# Reading a helical binder against a Pseudomonas antitoxin, one substitution at a time

The target is an antitoxin Xre/MbcA/ParS-like toxin-binding domain-containing protein from Pseudomonas, and the binder is a small helical protein. The structures are computed, and the effect of each sequence change is inferred from how a structure prediction model rates the interface; nothing here was measured.

Target sequence: MLGTDTGQLSQVMVYKLTVKGFELKDVQDMLSISDLYSTNKIMSRIVGKSIRTIQRQGSSKQPAHLNSQQSAVAFQYAKVLEHATHVFGDQKLAEEWLGRPCKYLDGDVPLDVIDNPIGFQTVEDYLERIEYGVYQ

Starting binder sequence: MIMLYIYPILFKFIHEEMRKAKSVEEAKELFEEFRRVAKKSNKSIKRDLKKAIAEGDEEKIRLARKFKRSNKKSMKEAKKILKEQMKKH

The two are predicted to dock like this:
Amino acid sequence: MLGTDTGQLSQVMVYKLTVKGFELKDVQDMLSISDLYSTNKIMSRIVGKSIRTIQRQGSSKQPAHLNSQQSAVAFQYAKVLEHATHVFGDQKLAEEWLGRPCKYLDGDVPLDVIDNPIGFQTVEDYLERIEYGVYQ
Amino acid sequence: MIMLYIYPILFKFIHEEMRKAKSVEEAKELFEEFRRVAKKSNKSIKRDLKKAIAEGDEEKIRLARKFKRSNKKSMKEAKKILKEQMKKH
């Protein structure tokens, strides 16, 4: 779908938004929809020790924000879950797959590698292969 | 469902860019971007709502309807900002 106005504009706006940074509360709300991400404390993985610093910097006029790297990682988690849900047809099935050792990752668990940009792309590539393999 | 949370964040960002617009033309272009993103969000909400109804998932139904109401409010705000920018220039 290269060249579609809606697709291209969404990508540009999303990267500009990640450069500005997501609000902490927005990411917390987004991740809370996934039992897998909540149980595995993905929010803590994204912000680490800095969550206390981020919370102290926020105010009613200036909500706490993630930095650009943290925001990009938050988006990666959202994108992978959406893509996996599409591939497996159901969020629960997608979460089961994300939480189990994967042979394509040499036994690593997909959930554990998404915060690394290369791991994220590797998981996305594998999901595409499953999708296209079903097509053939 | 998780990506439905991204759209309100994008709406807030576009609202801010519209408020900073240096001309009516720029504000109108940003408003058209808002409309495209809103159309995509509404389509996704409809899809997720249909699935939630079919599954009998009351929480997902309530969430989808909440996003729909939020999108209406965000559109109203975008129109208000555009009107303010047209008066300013």

## The site

The target offers a mostly helical surface. Its nonpolar side chains include Leu9, Met13, Leu17, Met30, Ile33, Phe75 and Ala78, with Phe22 in a loop. Charged residues surround them: Lys16 and Lys20 on one side, Glu23, Asp26 and Asp29 nearby, and Glu82 and Asp90 further along.

The binder's first helix does most of the touching. Its Ile2, Met3, Tyr5 and Ile6 cover the Met30, Ile33 and Phe75 region, while Ile9, Leu10 and Phe13 cover Leu17 and its neighbors. Lys12 forms salt bridges with target Glu23 and Asp26, and Glu16 forms one with target Lys20. The second helix adds lighter contacts.

Each step is compared with the baseline, the best design so far. At first, that is the starting design.

## Step 1: K12Y/F13T

Model says K12Y/F13T weakens the interface with the target. Lys12 had salt bridges with target Glu23 and Asp26; Tyr12 has no steady contact. Phe13 had covered target Met13, Lys16, Leu17 and Lys20, and Thr13 keeps only Lys16. Binder Glu17 picks up a salt bridge with Lys16, but the likely cost is lost charge pairing and lost nonpolar bulk. The baseline stays.

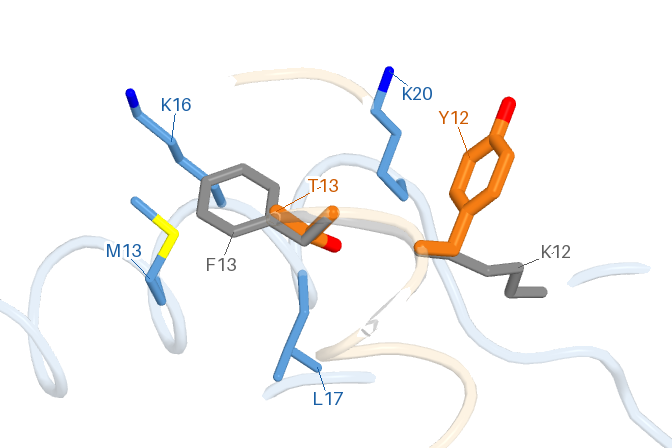
K12Y and F13T near target Met13, Lys16, Leu17 and Lys20, with old side chains gray, new ones orange and target residues blue. The close-ups each come from a single predicted structure, whose polar contacts are dashed; some don't hold up in repeat predictions, and the text doesn't count them.

## Step 2: Y5R/K12N/F13W/E16W

Where Y5R/K12N/F13W/E16W is made, this binder's predicted affinity slips badly. The model finds no dependable placement for the variant, so its new contacts can't be read. The old ones are clear: Tyr5 on target Asp29, Met30 and Ile33, Phe13 around Leu17, and salt bridges from Lys12 and Glu16. Replacing all four at once may remove too much, but no single substitution can be blamed. The baseline stays.

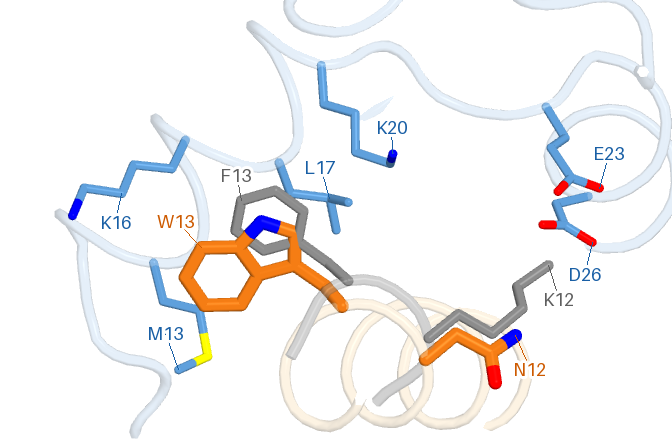
K12N and F13W near target Met13, Lys16, Leu17, Lys20, Glu23 and Asp26.

## Step 3: Y5M/L10Y

What is modeled in this case is Y5M/L10Y, and it appears to impair binding to the target severely. Tyr5 rested on target Asp29, Met30 and Ile33; Met5 keeps only Met30. Tyr10 touches target Leu9 and Met13 but gives up Leu17. Losing the aromatic ring at position 5 is a plausible part of the cost, though the two changes came together. The baseline stays.

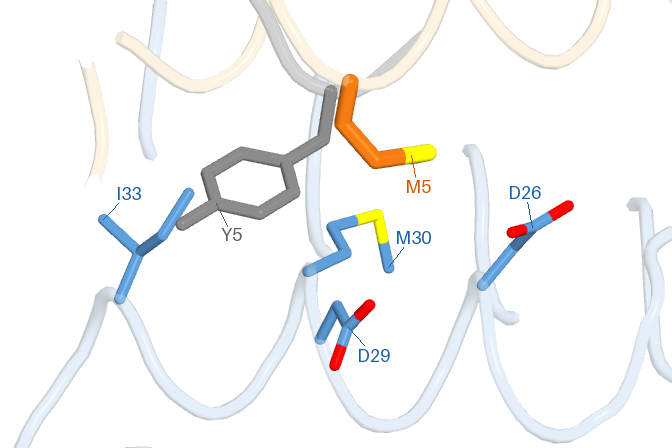
Y5M near target Asp26, Asp29, Met30 and Ile33.

## Step 4: E16S/E25K

E16S/E25K vs. the baseline, on predicted binding: about a tie. Glu16 had a salt bridge with target Lys20, and the shorter, uncharged Ser16 only grazes that residue. Position 25 has no steady target contact before or after. The salt bridge therefore seems to add little, perhaps because it is exposed to water. The baseline stays.

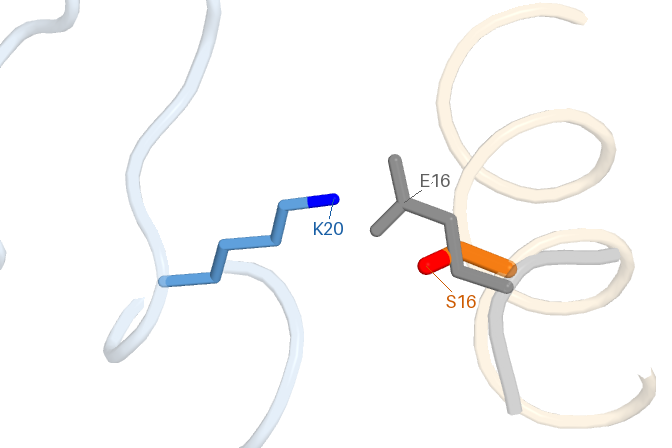
E16S near target Lys20.

## Step 5: I9M/L10Y/E16W/R36A

Model says I9M/L10Y/E16W/R36A strengthens the interface with the target. Met9 keeps target Phe22 and Asp26 and swaps Leu17 for Met30. Tyr10 holds the same Met13 and Leu17 that Leu10 did. Trp16 lies against Lys20 where Glu16 had paired with it, and Ala36 drops a contact with Thr6. Longer or larger side chains at 9 and 16 may help, but the four substitutions can't be separated here. This variant becomes the new baseline.

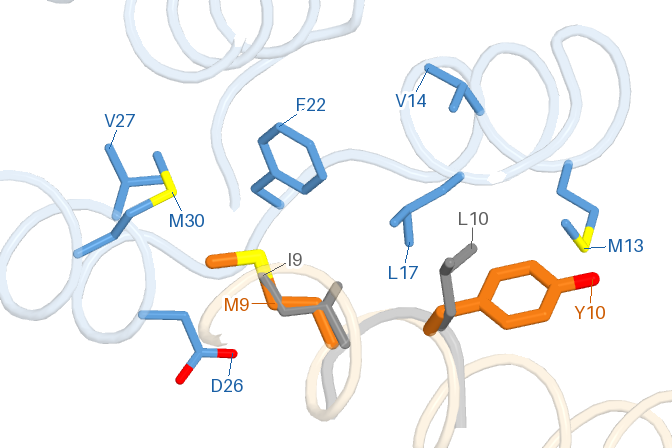
I9M and L10Y near target Met13, Val14, Leu17, Phe22, Asp26, Val27 and Met30.

## Step 6: I2Y/Y10Q/K43F/S44T

Where I2Y/Y10Q/K43F/S44T is made, this binder's predicted affinity drops sharply. Again there is no reliable placement to inspect. In the baseline, Ile2 sits among target Met30, Ile33, Tyr37, Ala78, Leu81 and Glu82, and Tyr10 covers Met13 and Leu17. A bulkier residue at 2 and a polar one at 10 could each disturb nonpolar contacts, while Lys43 and Ser44 had only slight ones to lose. The baseline stays.

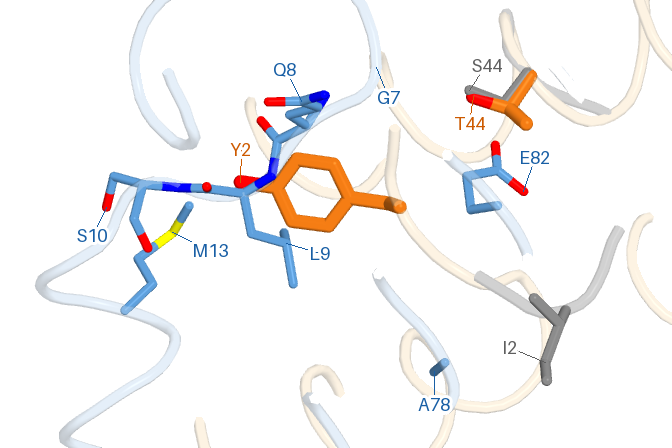
I2Y and S44T, laid onto the earlier design's pose, near target Gly7, Gln8, Leu9, Ser10, Met13, Ala78 and Glu82.

## Step 7: Y5R/K40I/S44G/K60R

What is modeled in this case is Y5R/K40I/S44G/K60R, and it appears to impair binding to the target severely. Arg5 still lies on target Asp29, Met30 and Ile33, as Tyr5 did. Ile40 gains contact with Gln8, while positions 44 and 60 lose only faint touches. The contacts don't account for so large a drop; a charged side chain over Met30 and Ile33 may be part of it. The baseline stays.

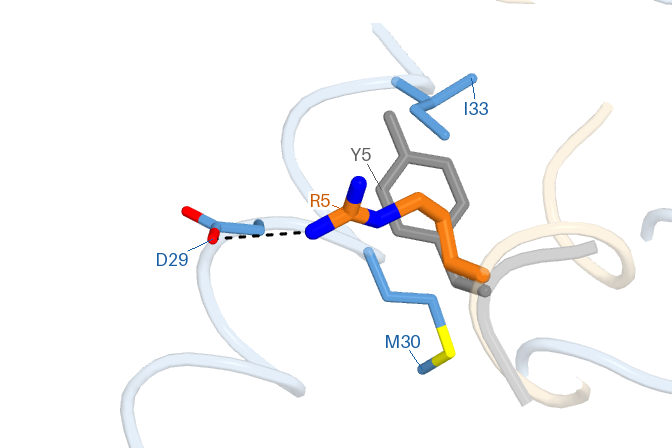
Y5R near target Asp29, Met30 and Ile33.

## Step 8: M1I/Y7V

M1I/Y7V vs. the baseline, on predicted binding: advantage to the baseline. Met1 had rested on target Ile33, which Ile1 only brushes. Tyr7's side chain had a hydrogen bond to the backbone of target Gly7 and lay on Leu9; Val7 has no steady contact. Valine can't replace a hydroxyl's hydrogen bond, which probably contributes. The baseline stays.

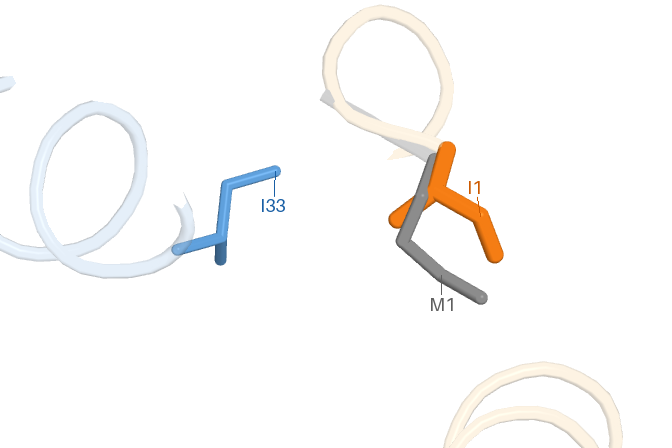
M1I near target Ile33.

## Step 9: M3E/Y5W/R47F/L63K

Model says M3E/Y5W/R47F/L63K weakens the interface with the target by a wide margin. Met3 had covered target Phe75, Ala78 and Glu82; Glu3 is left against Glu82 alone. Trp5 moves to Phe22, Met30, Phe75 and Ala78, and the whole pose shifts. Setting an acid beside acidic Glu82 is a likely problem, though three other changes came with it. The baseline stays.

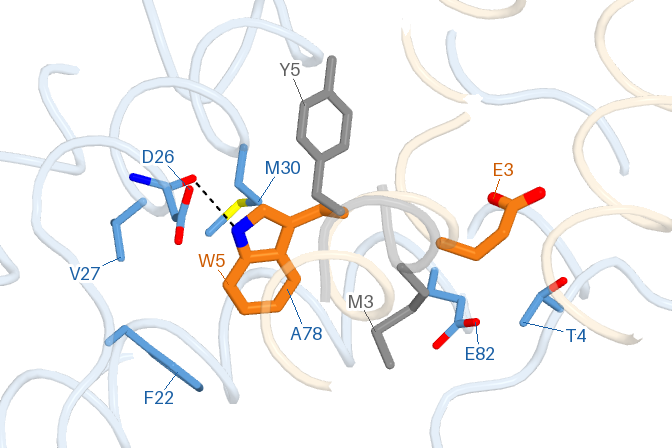
M3E and Y5W near target Thr4, Phe22, Asp26, Val27, Met30, Ala78 and Glu82.

## Step 10: Y5F/K12V/K40L/K51F

Where Y5F/K12V/K40L/K51F is made, this binder's predicted affinity slips. Phe5 keeps all of Tyr5's neighbors: target Asp29, Met30 and Ile33. Val12, however, loses the salt bridges with Glu23 and Asp26, and Phe51 loses the side-chain hydrogen bond Lys51 made to the backbone of Gly89. The missing positive charge at 12 is the plainest candidate. The baseline stays.

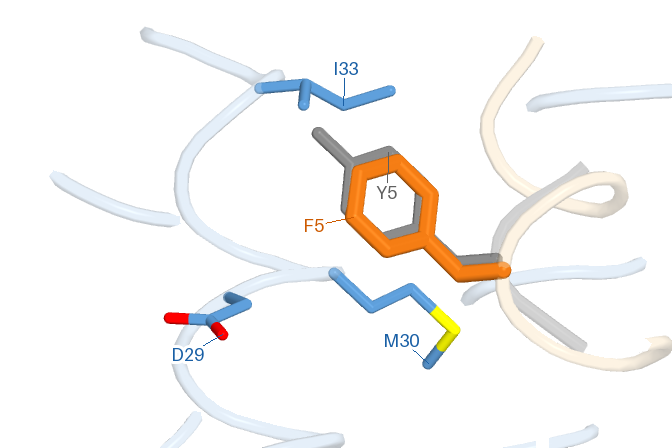
Y5F near target Asp29, Met30 and Ile33.

## Step 11: M1Q/Y10K

What is modeled in this case is M1Q/Y10K, and it appears to impair binding to the target severely. Gln1 still touches target Ile33, and Lys10 still reaches Met13 and Leu17. The neighbors are the same but the chemistry is not: a charged group now sits by two nonpolar side chains, which may be unfavorable. The baseline stays.

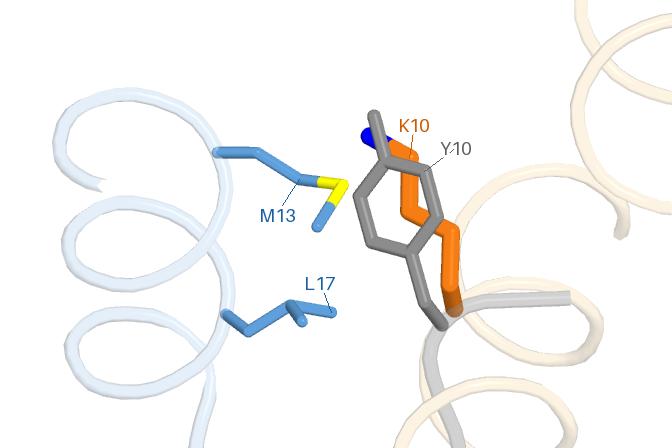
Y10K near target Met13 and Leu17.

## Step 12: M9L/Y10H/E33R/E55A

M9L/Y10H/E33R/E55A vs. the baseline, on predicted binding: large advantage to the baseline. Leu9 gives up target Met30, His10 gives up Leu17, and Arg33 loses the contact Glu33 had with Met13. Ala55 merely removes a faint touch on Asp90. Reduced nonpolar contact at 9 and 10 fits the result, without showing which change matters most. The baseline stays.

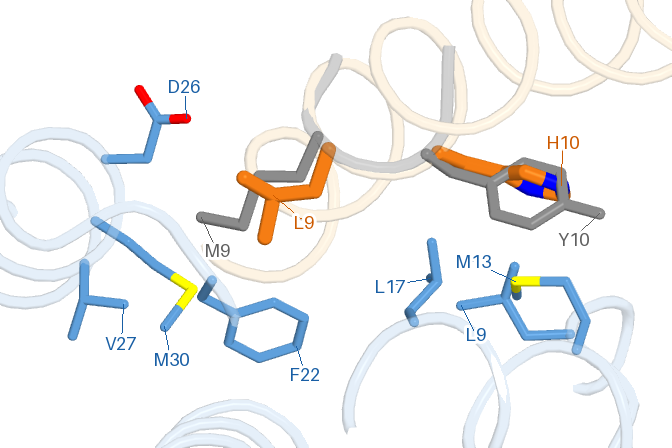
M9L and Y10H near target Leu9, Met13, Leu17, Phe22, Asp26, Val27 and Met30.

## Step 13: K12L/V37N

Model says K12L/V37N weakens the interface with the target by a wide margin. Leu12 has no steady contact where Lys12 had salt bridges with target Glu23 and Asp26. Asn37 grazes Gln8 and Leu9, much as Val37 grazed Leu9. The lost charge pairing is the likelier cause, but the pair was not split. The baseline stays.

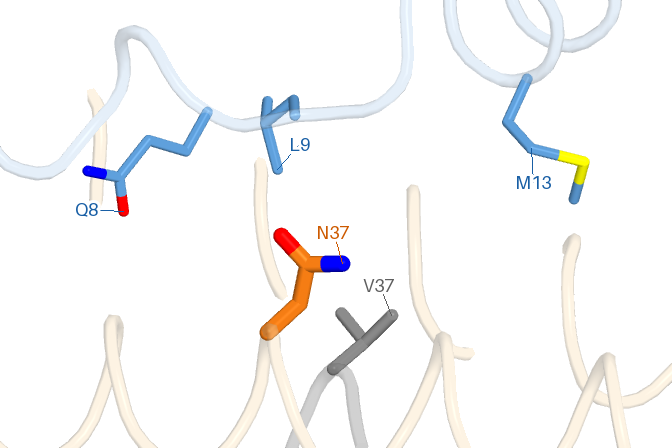
V37N near target Gln8, Leu9 and Met13.

## Step 14: Y5F/I6A/E33Q/L63R

Where Y5F/I6A/E33Q/L63R is made, this binder's predicted affinity falls steeply. Phe5 again keeps Tyr5's contacts. Ile6 had covered target Met30 and Phe75; the much smaller Ala6 only skims Leu9 and Leu17. Gln33 loses Met13, while Arg63 gains Ile33. Lost bulk at 6 is a reasonable suspect. The baseline stays.

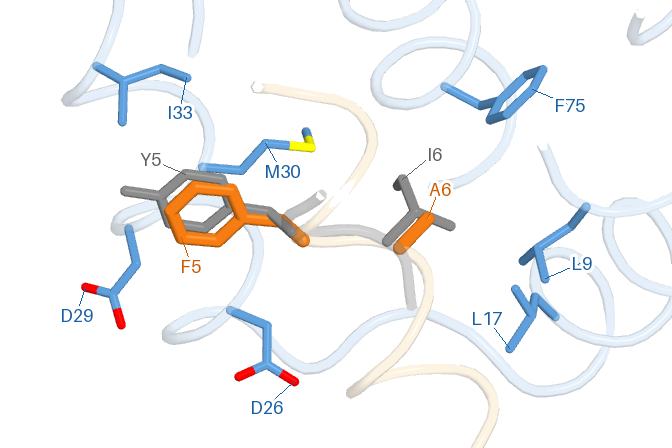
Y5F and I6A near target Leu9, Leu17, Asp26, Asp29, Met30, Ile33 and Phe75.

## Step 15: M9D/F13W/E55D/L63Y

What is modeled in this case is M9D/F13W/E55D/L63Y, and it appears to impair binding to the target severely. Asp9 loses target Met30 and sits near Asp26, so like charges probably repel. Trp13 keeps Lys20 but not Lys16 or Leu17. Asp55 is close to Asp90, another acidic pair, and Tyr63's new contact with Ile33 doesn't make up for the rest. The baseline stays.

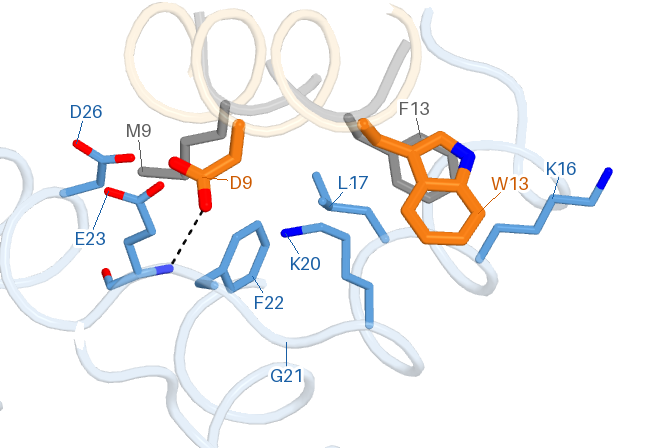
M9D and F13W near target Lys16, Leu17, Lys20, Gly21, Phe22, Glu23 and Asp26.

## Step 16: I2L/Y5M/Y10F/F13M

I2L/Y5M/Y10F/F13M vs. the baseline, on predicted binding: large advantage to the baseline. Every new residue is nonpolar, yet contacts shrink. Leu2 keeps target Ile33 and Ala78 but loses Met30, Tyr37, Leu81 and Glu82; Met5 keeps only Met30; Phe10 keeps Leu17 but not Met13. Met13 in the binder holds all of Phe13's neighbors. Side-chain shape, not just greasiness, seems to matter. The baseline stays.

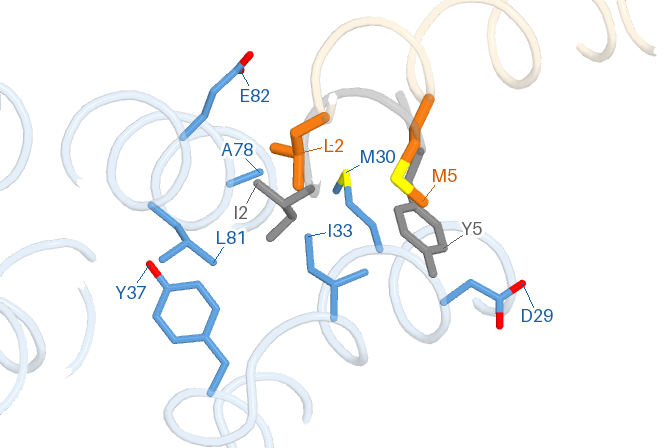
I2L and Y5M near target Asp29, Met30, Ile33, Tyr37, Ala78, Leu81 and Glu82.

## Step 17: Y10L/A36R

Model says Y10L/A36R strengthens the interface with the target. Both substitutions restore residues from the starting design. Leu10 covers target Met13 and Leu17, as Tyr10 did, and adds Val14. Arg36 only grazes Leu9. A compact nonpolar side chain may suit this patch better than a tyrosine, although Arg36 could also contribute. This variant becomes the new baseline.

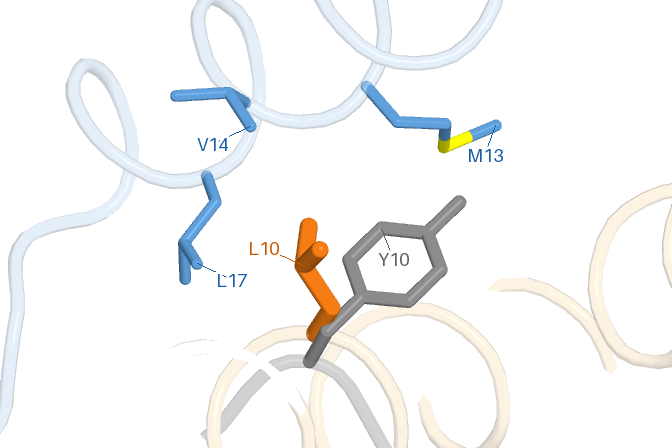
Y10L near target Met13, Val14 and Leu17.

## Step 18: E55K/E59K

Where E55K/E59K is made, this binder's predicted affinity is preserved, more or less. Glu55 sat near target Asp90, like charge to like; Lys55 forms a salt bridge with it instead. Lys59 has no steady contact. Binder Lys60 gains a hydrogen bond to Gln91, while Lys51 loses its bond to the backbone of Gly89. These gains and losses may offset each other. The baseline stays.

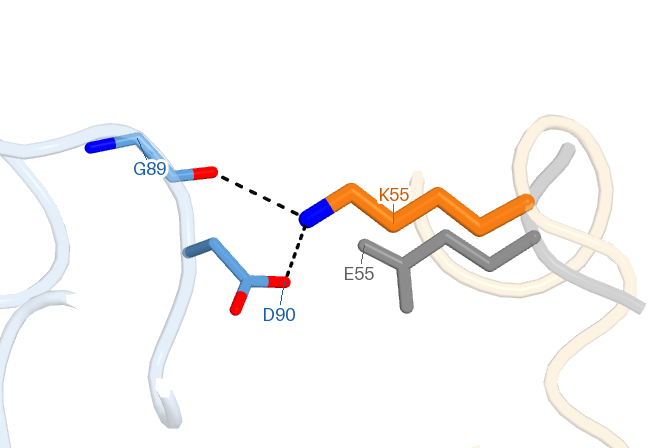
E55K near target Gly89 and Asp90.

## The best design

The best design is the one from step 17. Because positions 10 and 36 returned to their original residues, it differs from the start only by I9M/E16W. Together, those two substitutions give a much stronger predicted interface; their separate shares are unknown.

Final binder sequence: MIMLYIYPMLFKFIHWEMRKAKSVEEAKELFEEFRRVAKKSNKSIKRDLKKAIAEGDEEKIRLARKFKRSNKKSMKEAKKILKEQMKKH

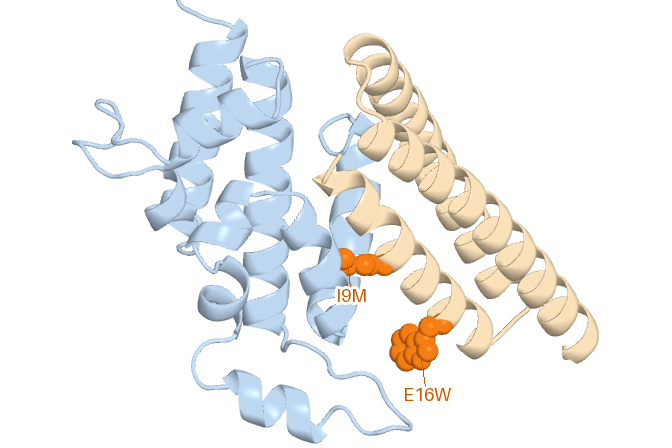
The whole final complex, with the target pale blue, the binder pale orange and the side chains that differ from the start shown as orange spheres.

## What this target wants from a binder

The predictions favor a first helix with a nonpolar face and one well-placed positive charge. Ile2, Met3 and Ile6 serve the region around target Met30, Ile33, Phe75 and Ala78, and every variant that altered them did worse, always alongside other changes. Tyr5 belongs with them: arginine, methionine, tryptophan and phenylalanine all appeared only in losing combinations, even when the contacts survived.

Further along, position 9 favors methionine, reaching target Phe22 and Met30; leucine and aspartate came with losses. Position 10 favors leucine over polar or charged residues, and probably over tyrosine. Phe13 is best kept, since threonine, tryptophan and methionine all came in weaker variants.

Lys12 should stay positive to face target Glu23 and Asp26. Tyrosine, asparagine, valine and leucine each came with a loss. Position 16 is more forgiving: serine held even, and tryptophan is part of the best design.

At the edge, contacts near target Gly89 and Asp90 look adjustable, since swapping Glu55 for lysine changed little. What to avoid is clearer: acids beside target Asp26 or Glu82, charge over the nonpolar patches, and small side chains where bulk is needed. Most of these lessons come from grouped substitutions, so they are predictions worth testing one at a time.